Fitting a nanobody to aspartate 1-decarboxylase

This site on bacterial aspartate 1-decarboxylase poses a problem of mixed chemistry. Acidic side chains, lysines and hydrophobic groups lie close together across helices, strands and loops, and a binder must cover the greasy surfaces while accommodating charges of both signs. All structures and outcomes here are computed, and none has been confirmed by experiment.

Target sequence: MQRNMLRAKLHRATVTQADLDYEGSCGIDEDLLDAADMREYEKIELYNVNNGERFSTYIIKGKRGSGEISLNGAAARRAHVGDKLIICTYAPMNEEEVANYKPKIVLLGDGNRIKEIKAV

Starting nanobody: QVQLQESGGGLVQAGGSLRLSCAASRSIDSVHYVNWYRQPPGMQRELVATIIKSGLTIYADSVKGRFTISRDRARNTVYLQMNSLKPEDTGVYYCNAYFKKSSSYFYVDYWGQGTQVTVSS

Predicted complex (target, then binder):
């Protein structure tokens, strides 16, 4: 049996850009992708803390070290610059994988700087 | 199984320096990140520093500018250089590393046994 498990999370990511006219979906600073073990084109679920919107899109690489969290195209209608997002990815895991897995949780602070990577 | 062995702890005067080492029994090329935690007397364990696979380093606010985490891939070792030590830095320091489980989406972590650091005033 496969369970769809939380694999990684960027907690309280601040939207830095929202552009209805730009192609792509969610640009994420490559340092944040590395920390969360997320990949370009991976599906993400986004939860907007400020307005309660929940939506999904895919990742585009953002400039390393920039702090970028950009929403492009349709996704830009779901948030304003400055909003806080919880950005999650999920993976199917069998029962053996579930037994001792630990999701990767990256806590962000001002400027989308990494404060901590938690083992939970 | 992976074993992590800390070393380099000891007694030091305030303002002094120590260098902690965390040696891994297996290649650290598959490690996603390595943490240093510390447990002060009578308190909960707290994060001190992290180095991730890309080389990015992250520090607790209380140690920024004084501590430096680094790694030597050839020796499978991660270091914590601790400068300008304060009595508040006293505690047991633990190395914690996340290794990718084969063919899996997630990591398994391992802990060292800890090394005591005592900073006298």
């Amino acid at each position: 049996m496969q369970r769809n498990m939380l694999r990684a999370k960027l907690h309280r990511a601040t939207v830095t850009q929202a552009d209805l006219d730009y192609e792509g979906s969610c640009g994420i600073d490559e340092d944040l992708l590395d920390a969360a073990d997320m990949r370009e084109y991976e599906k993400i679920e986004l939860y907007n803390v400020n307005n309660g919107e929940r939506f999904s899109t895919y990742i585009i690489k953002g400039k390393r070290g920039s702090g970028e969290i950009s929403l492009n195209g349709a996704a830009a209608r779901r948030a304003h610059v400055g909003d806080k997002l919880i950005i999650c990815t999920y993976a199917p895991m069998n029962e053996e994988e579930v037994a001792n897995y630990k999701p990767k949780i990256v806590l962000l602070g001002d400027g989308n700087r990494i404060k901590e990577i938690k083992a939970v | 199984q992976v074993q992590l062995q800390e070393s380099g702890g000891g007694l030091v005067q305030a303002g002094g320096s120590l260098r902690l080492s965390c040696a891994a029994s297996r290649s650290i090329d598959s490690v996603h990140y390595v943490n240093w935690y510390r447990q002060p007397p009578g308190m909960q364990r707290e994060l001190v520093a992290t180095i991730i696979k890309s080389g990015l380093t992250i520090y607790a606010d209380s140690v920024k500018g004084r501590f430096t985490i680094s790694r030597d891939r050839a020796r499978n070792t991660v270091y914590l250089q601790m400068n300008s030590l304060k009595p508040e830095d006293t505690g047991v320091y633990y190395c914690n590393a996340y290794f990718k489980k084969s063919s899996s989406y997630f990591y398994v972590d391992y802990w060292g046994q800890g090394t005591q650091v005592t900073v006298s005033s």

Numbering is sequential along each chain and follows no antibody scheme. Every mutation is in the nanobody, whose binding loops are CDR1, CDR2 and CDR3. Each round is built on and compared with the best design so far, and its mutations are dropped unless stated otherwise.

Problem 1. What do H32E in CDR1 and S54D in CDR2 do together?

Solution. They are predicted to destabilize the complex. H32 hydrogen-bonds to target K104 and the backbone of target D34 and A35, while S54 rests against D34. The variant has no reliable placement, so repulsion between binder D54 and target D34 is only a possible cause.

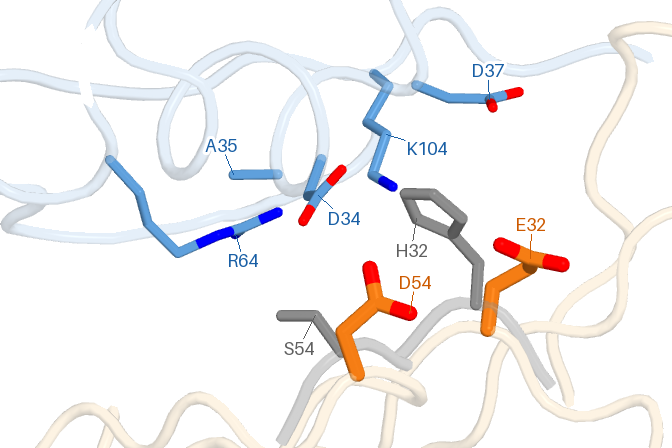
H32E and S54D near target D34, A35, D37 and K104, with old side chains gray, new ones orange and target residues blue. Only one of the repeated predictions is pictured each time, with dashes for its possible hydrogen bonds; only those that persist from model to model count as bonds in the text.

Problem 2. What follows from Y33G in CDR1 with F106A in CDR3?

Solution. The prediction is a less stable complex. Y33 lies against target K104 and I117, and F106 against target M93, E97 and Y101. The new arrangement is uncertain, but removing both rings probably sacrifices packing.

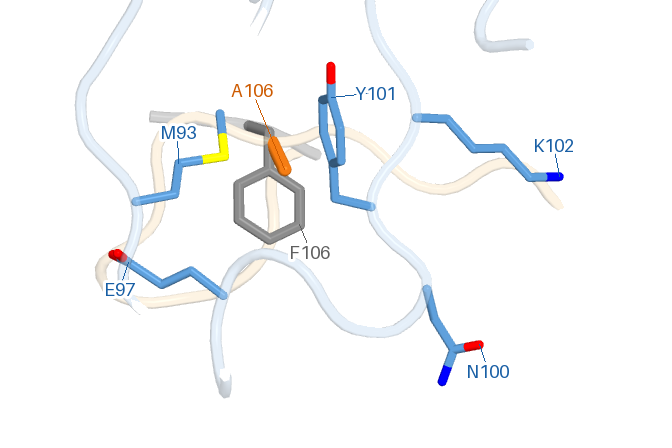
F106A beside target M93, E97 and Y101.

Problem 3. How does L56W in CDR2 fare?

Solution. It is predicted to destabilize the complex greatly. L56 meets D31 on a target helix. Tryptophan may be too bulky there, though no trustworthy structure emerges to show it.

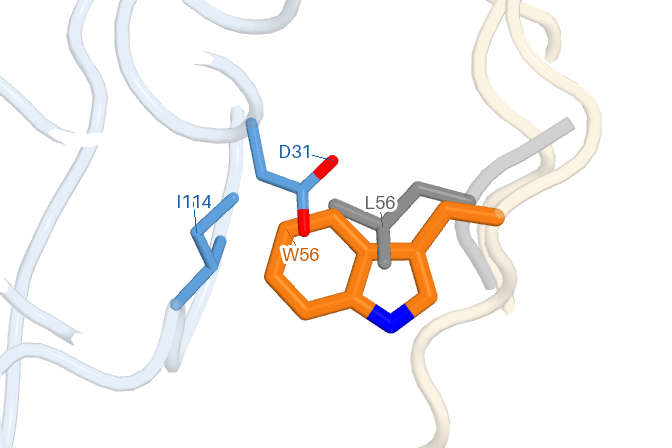
L56W with target D31 and I114.

Problem 4. Does I58L in CDR2 make a difference?

Solution. Yes, modelled stability falls. I58 nestles against target I114 and I117. Leucine's contacts are unresolved, but it is similarly hydrophobic and differently branched, suggesting that shape matters here.

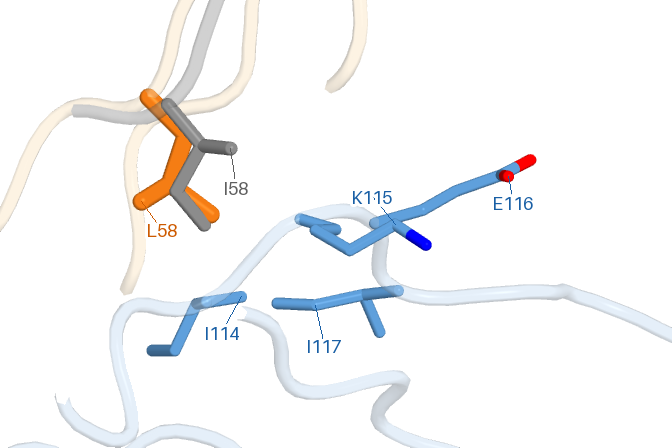
I58L beside target I114 through I117.

Problem 5. What about T50W and L56K, both in CDR2?

Solution. Strong destabilization is predicted, with no dependable geometry. T50 only grazes target I117, and L56 contacts target D31. Tryptophan may crowd the interface, or lysine may replace leucine's packing poorly despite the nearby acid.

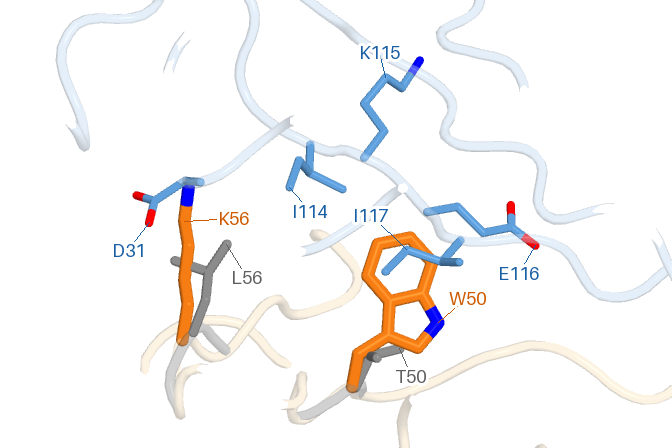
T50W and L56K laid onto the earlier design's pose, with target D31, I114 and I117.

Problem 6. How do Y107Q and D109E in CDR3 affect the complex?

Solution. They are predicted to destabilize it. Y107 leans on target K104, and D109 forms a salt bridge with target K102. Glutamate keeps the charge, so its extra length or the missing ring may be responsible; the new contacts are unknown.

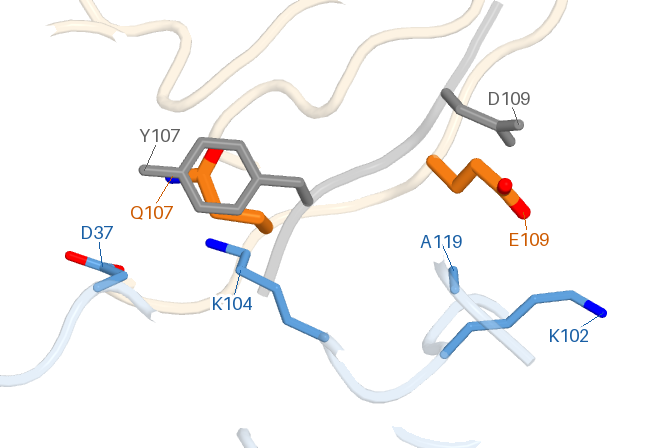
Y107Q and D109E near target K102 and K104.

Problem 7. What happens with H32N and Y107N?

Solution. Computed stability drops. Both original rings touch target K104, and the smaller amides may cover it less well, although this variant cannot be placed with confidence.

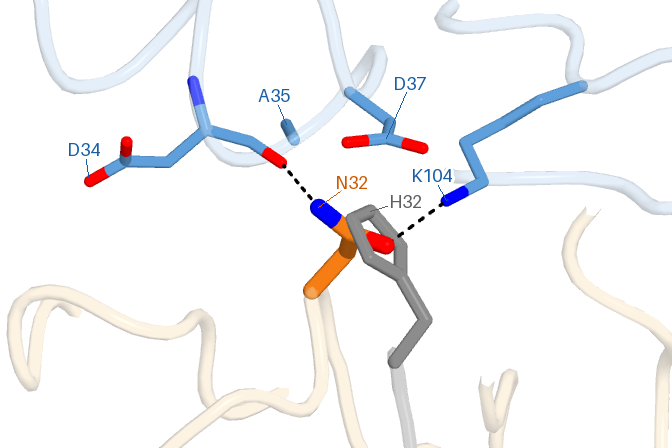
H32N among target D34, A35, D37 and K104.

Problem 8. Where does Y33F with Y107D lead?

Solution. Predicted stability is essentially unchanged. F33 keeps target I117 and trades K104 for K118, while D107 replaces packing against target K104 with a salt bridge. Binder F106 also shifts from target M93 to N100. Gains and losses may cancel.

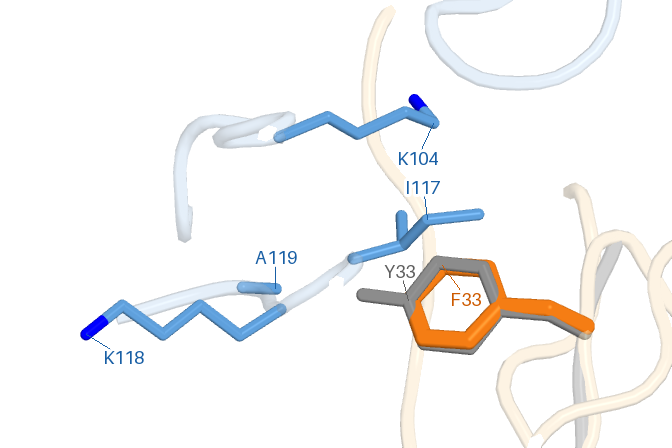
Y33F with target K104, I117 and K118.

Problem 9. What does D109A do alone?

Solution. It is predicted to destabilize the complex. The resulting pose is uncertain, but alanine cannot make aspartate's salt bridge to target K102, which suggests that this charge pair is useful.

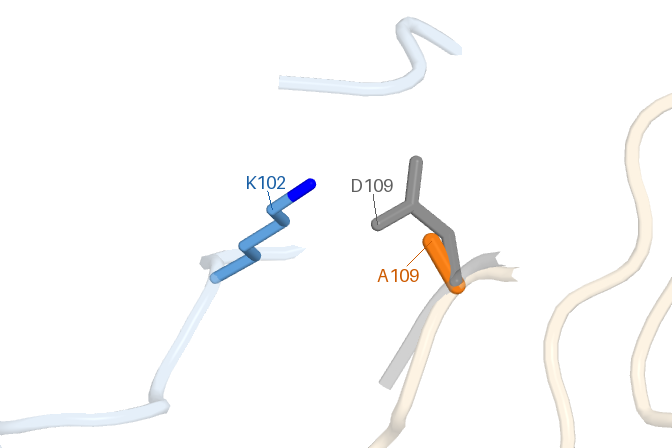
D109A beside target K102.

Problem 10. How does Y33F fare alongside F106V?

Solution. The pair is predicted to stabilize the complex, and both mutations are carried forward. F33 retains target K104 and I117 and adds K118. V106 keeps target E97 and Y101 but leaves M93. A ring without its hydroxyl and a compact hydrophobe may fit these surfaces better, though neither is tested alone.

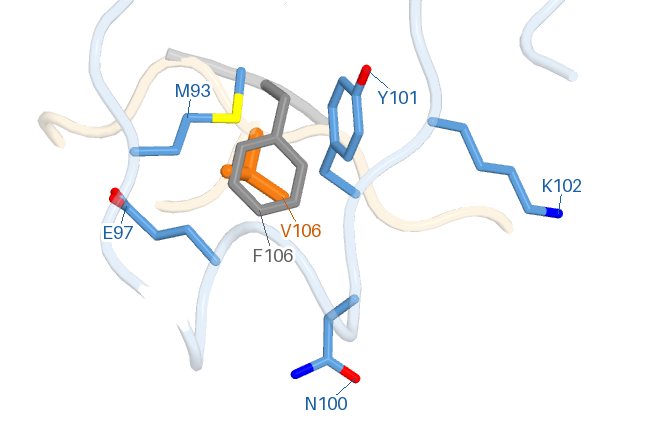
F106V near target M93, E97 and Y101.

Problem 11. Does S104T in CDR3 change anything?

Solution. Modelled stability stays about level. Binder S104 hydrogen-bonds to target E97, whereas threonine merely brushes it, so that bond seems to contribute little.

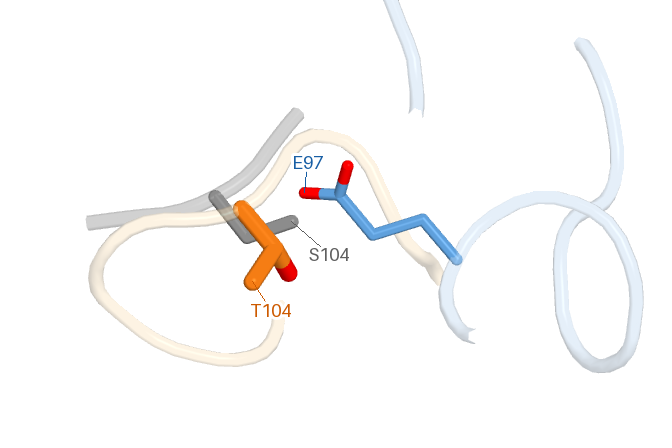
S104T beside target E97.

Problem 12. And S104T together with S102A, also in CDR3?

Solution. The predicted effect is neutral. Binder position 102 has no persistent target contact as serine or alanine, and T104 rests against target E97 in place of the hydrogen bond. Both positions appear tolerant of small changes.

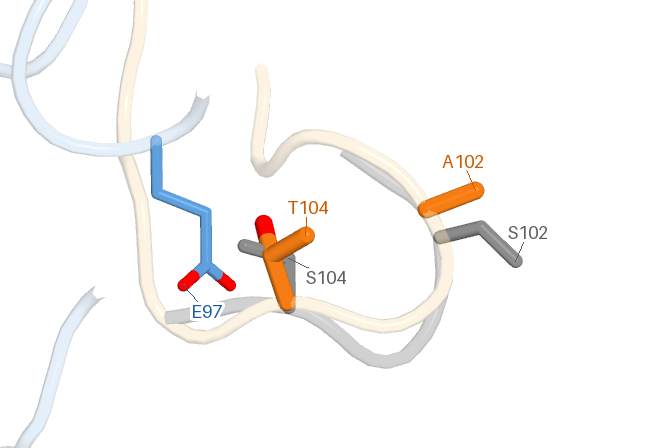
S104T and S102A with target E97.

Problem 13. What is the effect of H32D in CDR1?

Solution. It is predicted to stabilize the complex greatly and joins the best design so far. Histidine's hydrogen bond to target K104 becomes a salt bridge, which apparently outweighs the like charge of nearby target D37. Binder V106 gains target M93 and binder V108 gains target K102, while binder Y105 loses target R7 and binder Y107 loses its hydrogen bond to D37.

Round 1 also puts an acid here, so its loss may reflect glutamate's extra length or the accompanying S54D.

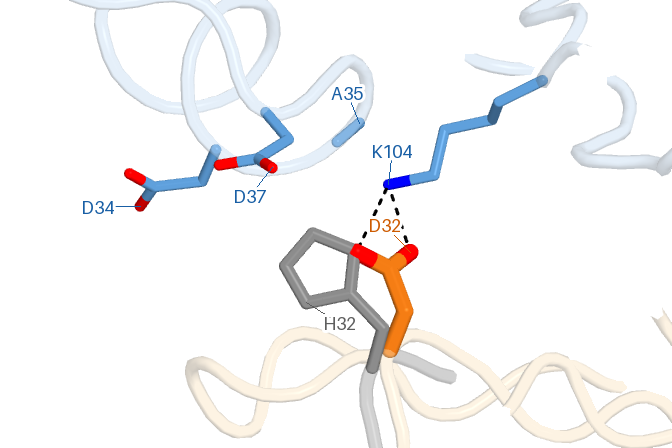
H32D among target D34, A35, D37 and K104.

Problem 14. What comes of F33V with D109T?

Solution. A large loss of stability is predicted. V33 keeps target I117 but loses K104 and K118. T109 still touches target K102, without the salt bridge or the contact with A119. Binder Y98 also loses its hydrogen bond to the K102 backbone, and new bonds elsewhere apparently fail to compensate.

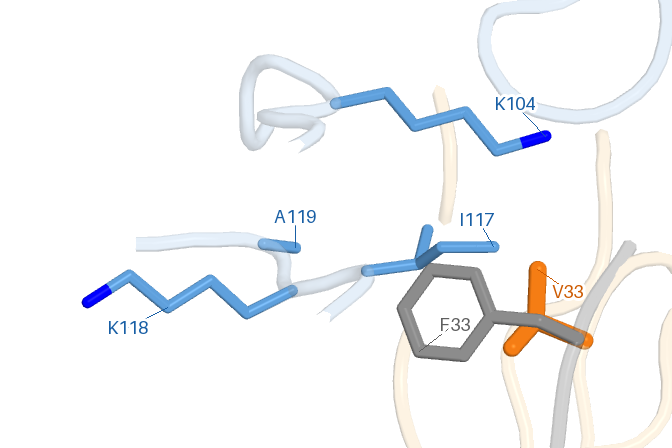
F33V with target K104, I117 and K118.

Problem 15. How does the complex respond to Y98W and V106Y in CDR3?

Solution. It is predicted to be much less stable. Tryptophan lacks the tyrosine hydroxyl, and W98 loses the hydrogen bond to the target K102 backbone along with packing on K104. Y106 keeps target Y101 but exchanges M93 and E97 for N100. Binder N35 and Y107 lose hydrogen bonds to the target backbone too, suggesting that added bulk displaces the loops.

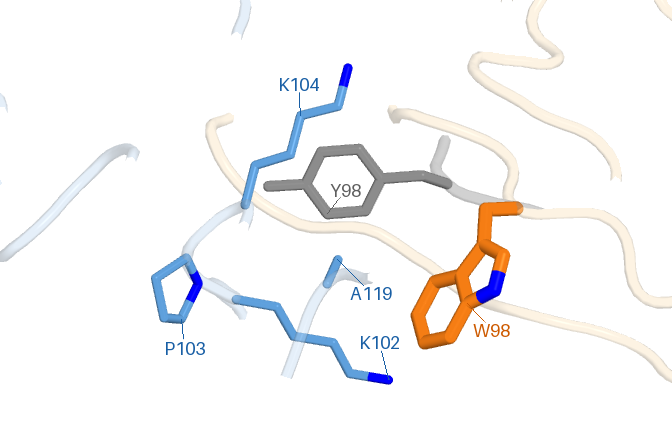
Y98W near target K102, K104 and A119.

Problem 16. What do D32Y and L56M bring?

Solution. They are predicted to destabilize the complex sharply. Y32 lies against target D37 and gives up K104, while M56 keeps target D31 and adds I114. The lost salt bridge is the likelier cause, though methionine may contribute.

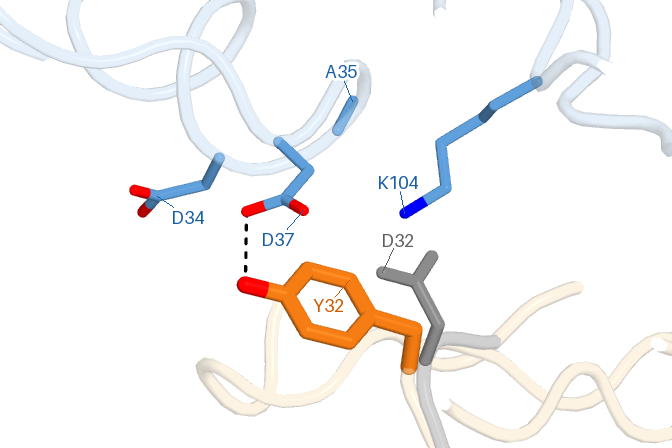
D32Y among target D34, A35, D37 and K104.

Problem 17. What does F33L do by itself?

Solution. Predicted stability falls steeply. Like valine, leucine holds target I117 but loses K104 and K118, and binder Y98 again loses target K104 and its bond to the K102 backbone. The ring at 33 probably both spans this surface and supports Y98.

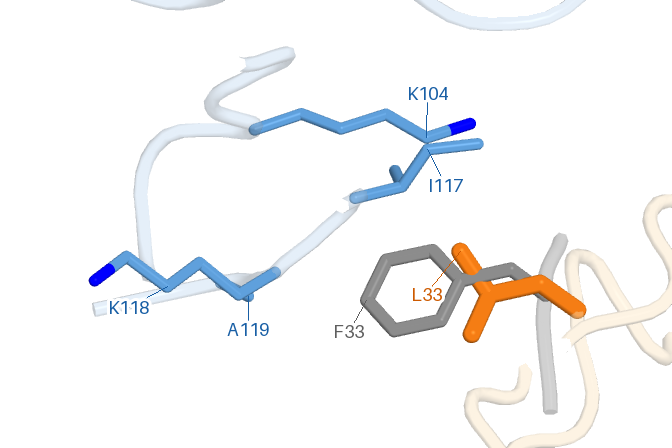
F33L with target K104, I117 and K118.

The best design overall comes from round 13, carries H32D, Y33F and F106V, and is predicted to form a far more stable complex than the starting nanobody.

Final sequence: QVQLQESGGGLVQAGGSLRLSCAASRSIDSVDFVNWYRQPPGMQRELVATIIKSGLTIYADSVKGRFTISRDRARNTVYLQMNSLKPEDTGVYYCNAYFKKSSSYVYVDYWGQGTQVTVSS

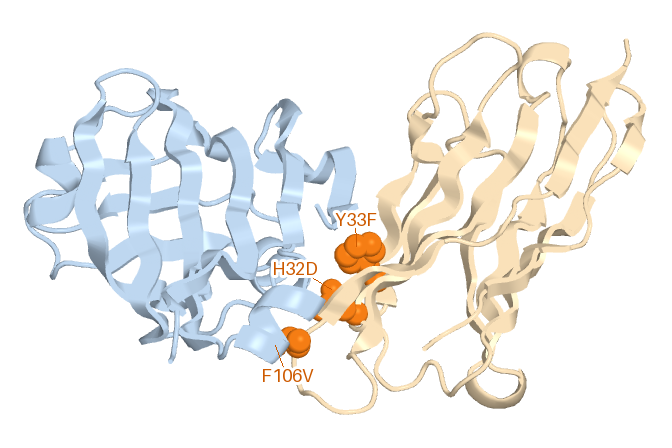
The whole final complex, with the target pale blue, the binder pale orange and the side chains changed from the start as orange spheres.

What does this target want from a binder? The predictions favor short acids facing its lysines, with binder D32 at target K104 and binder D109 at target K102. They favor an aromatic ring at binder position 33, across target K104, I117 and K118, and, jointly with phenylalanine there, a compact valine at 106 against target M93, E97 and Y101. They also favor keeping binder L56 against target D31, binder I58 against target I114 and I117, and probably binder Y98 bonded to the target backbone.

The changes to avoid, by the same predictions, are an aliphatic residue at binder position 33, tryptophan at 56, leucine at 58 and loss of the acid at 109. Larger rings at 32, 50, 98 and 106 and an acid at 54 are also suspect, though that evidence comes only from paired mutations.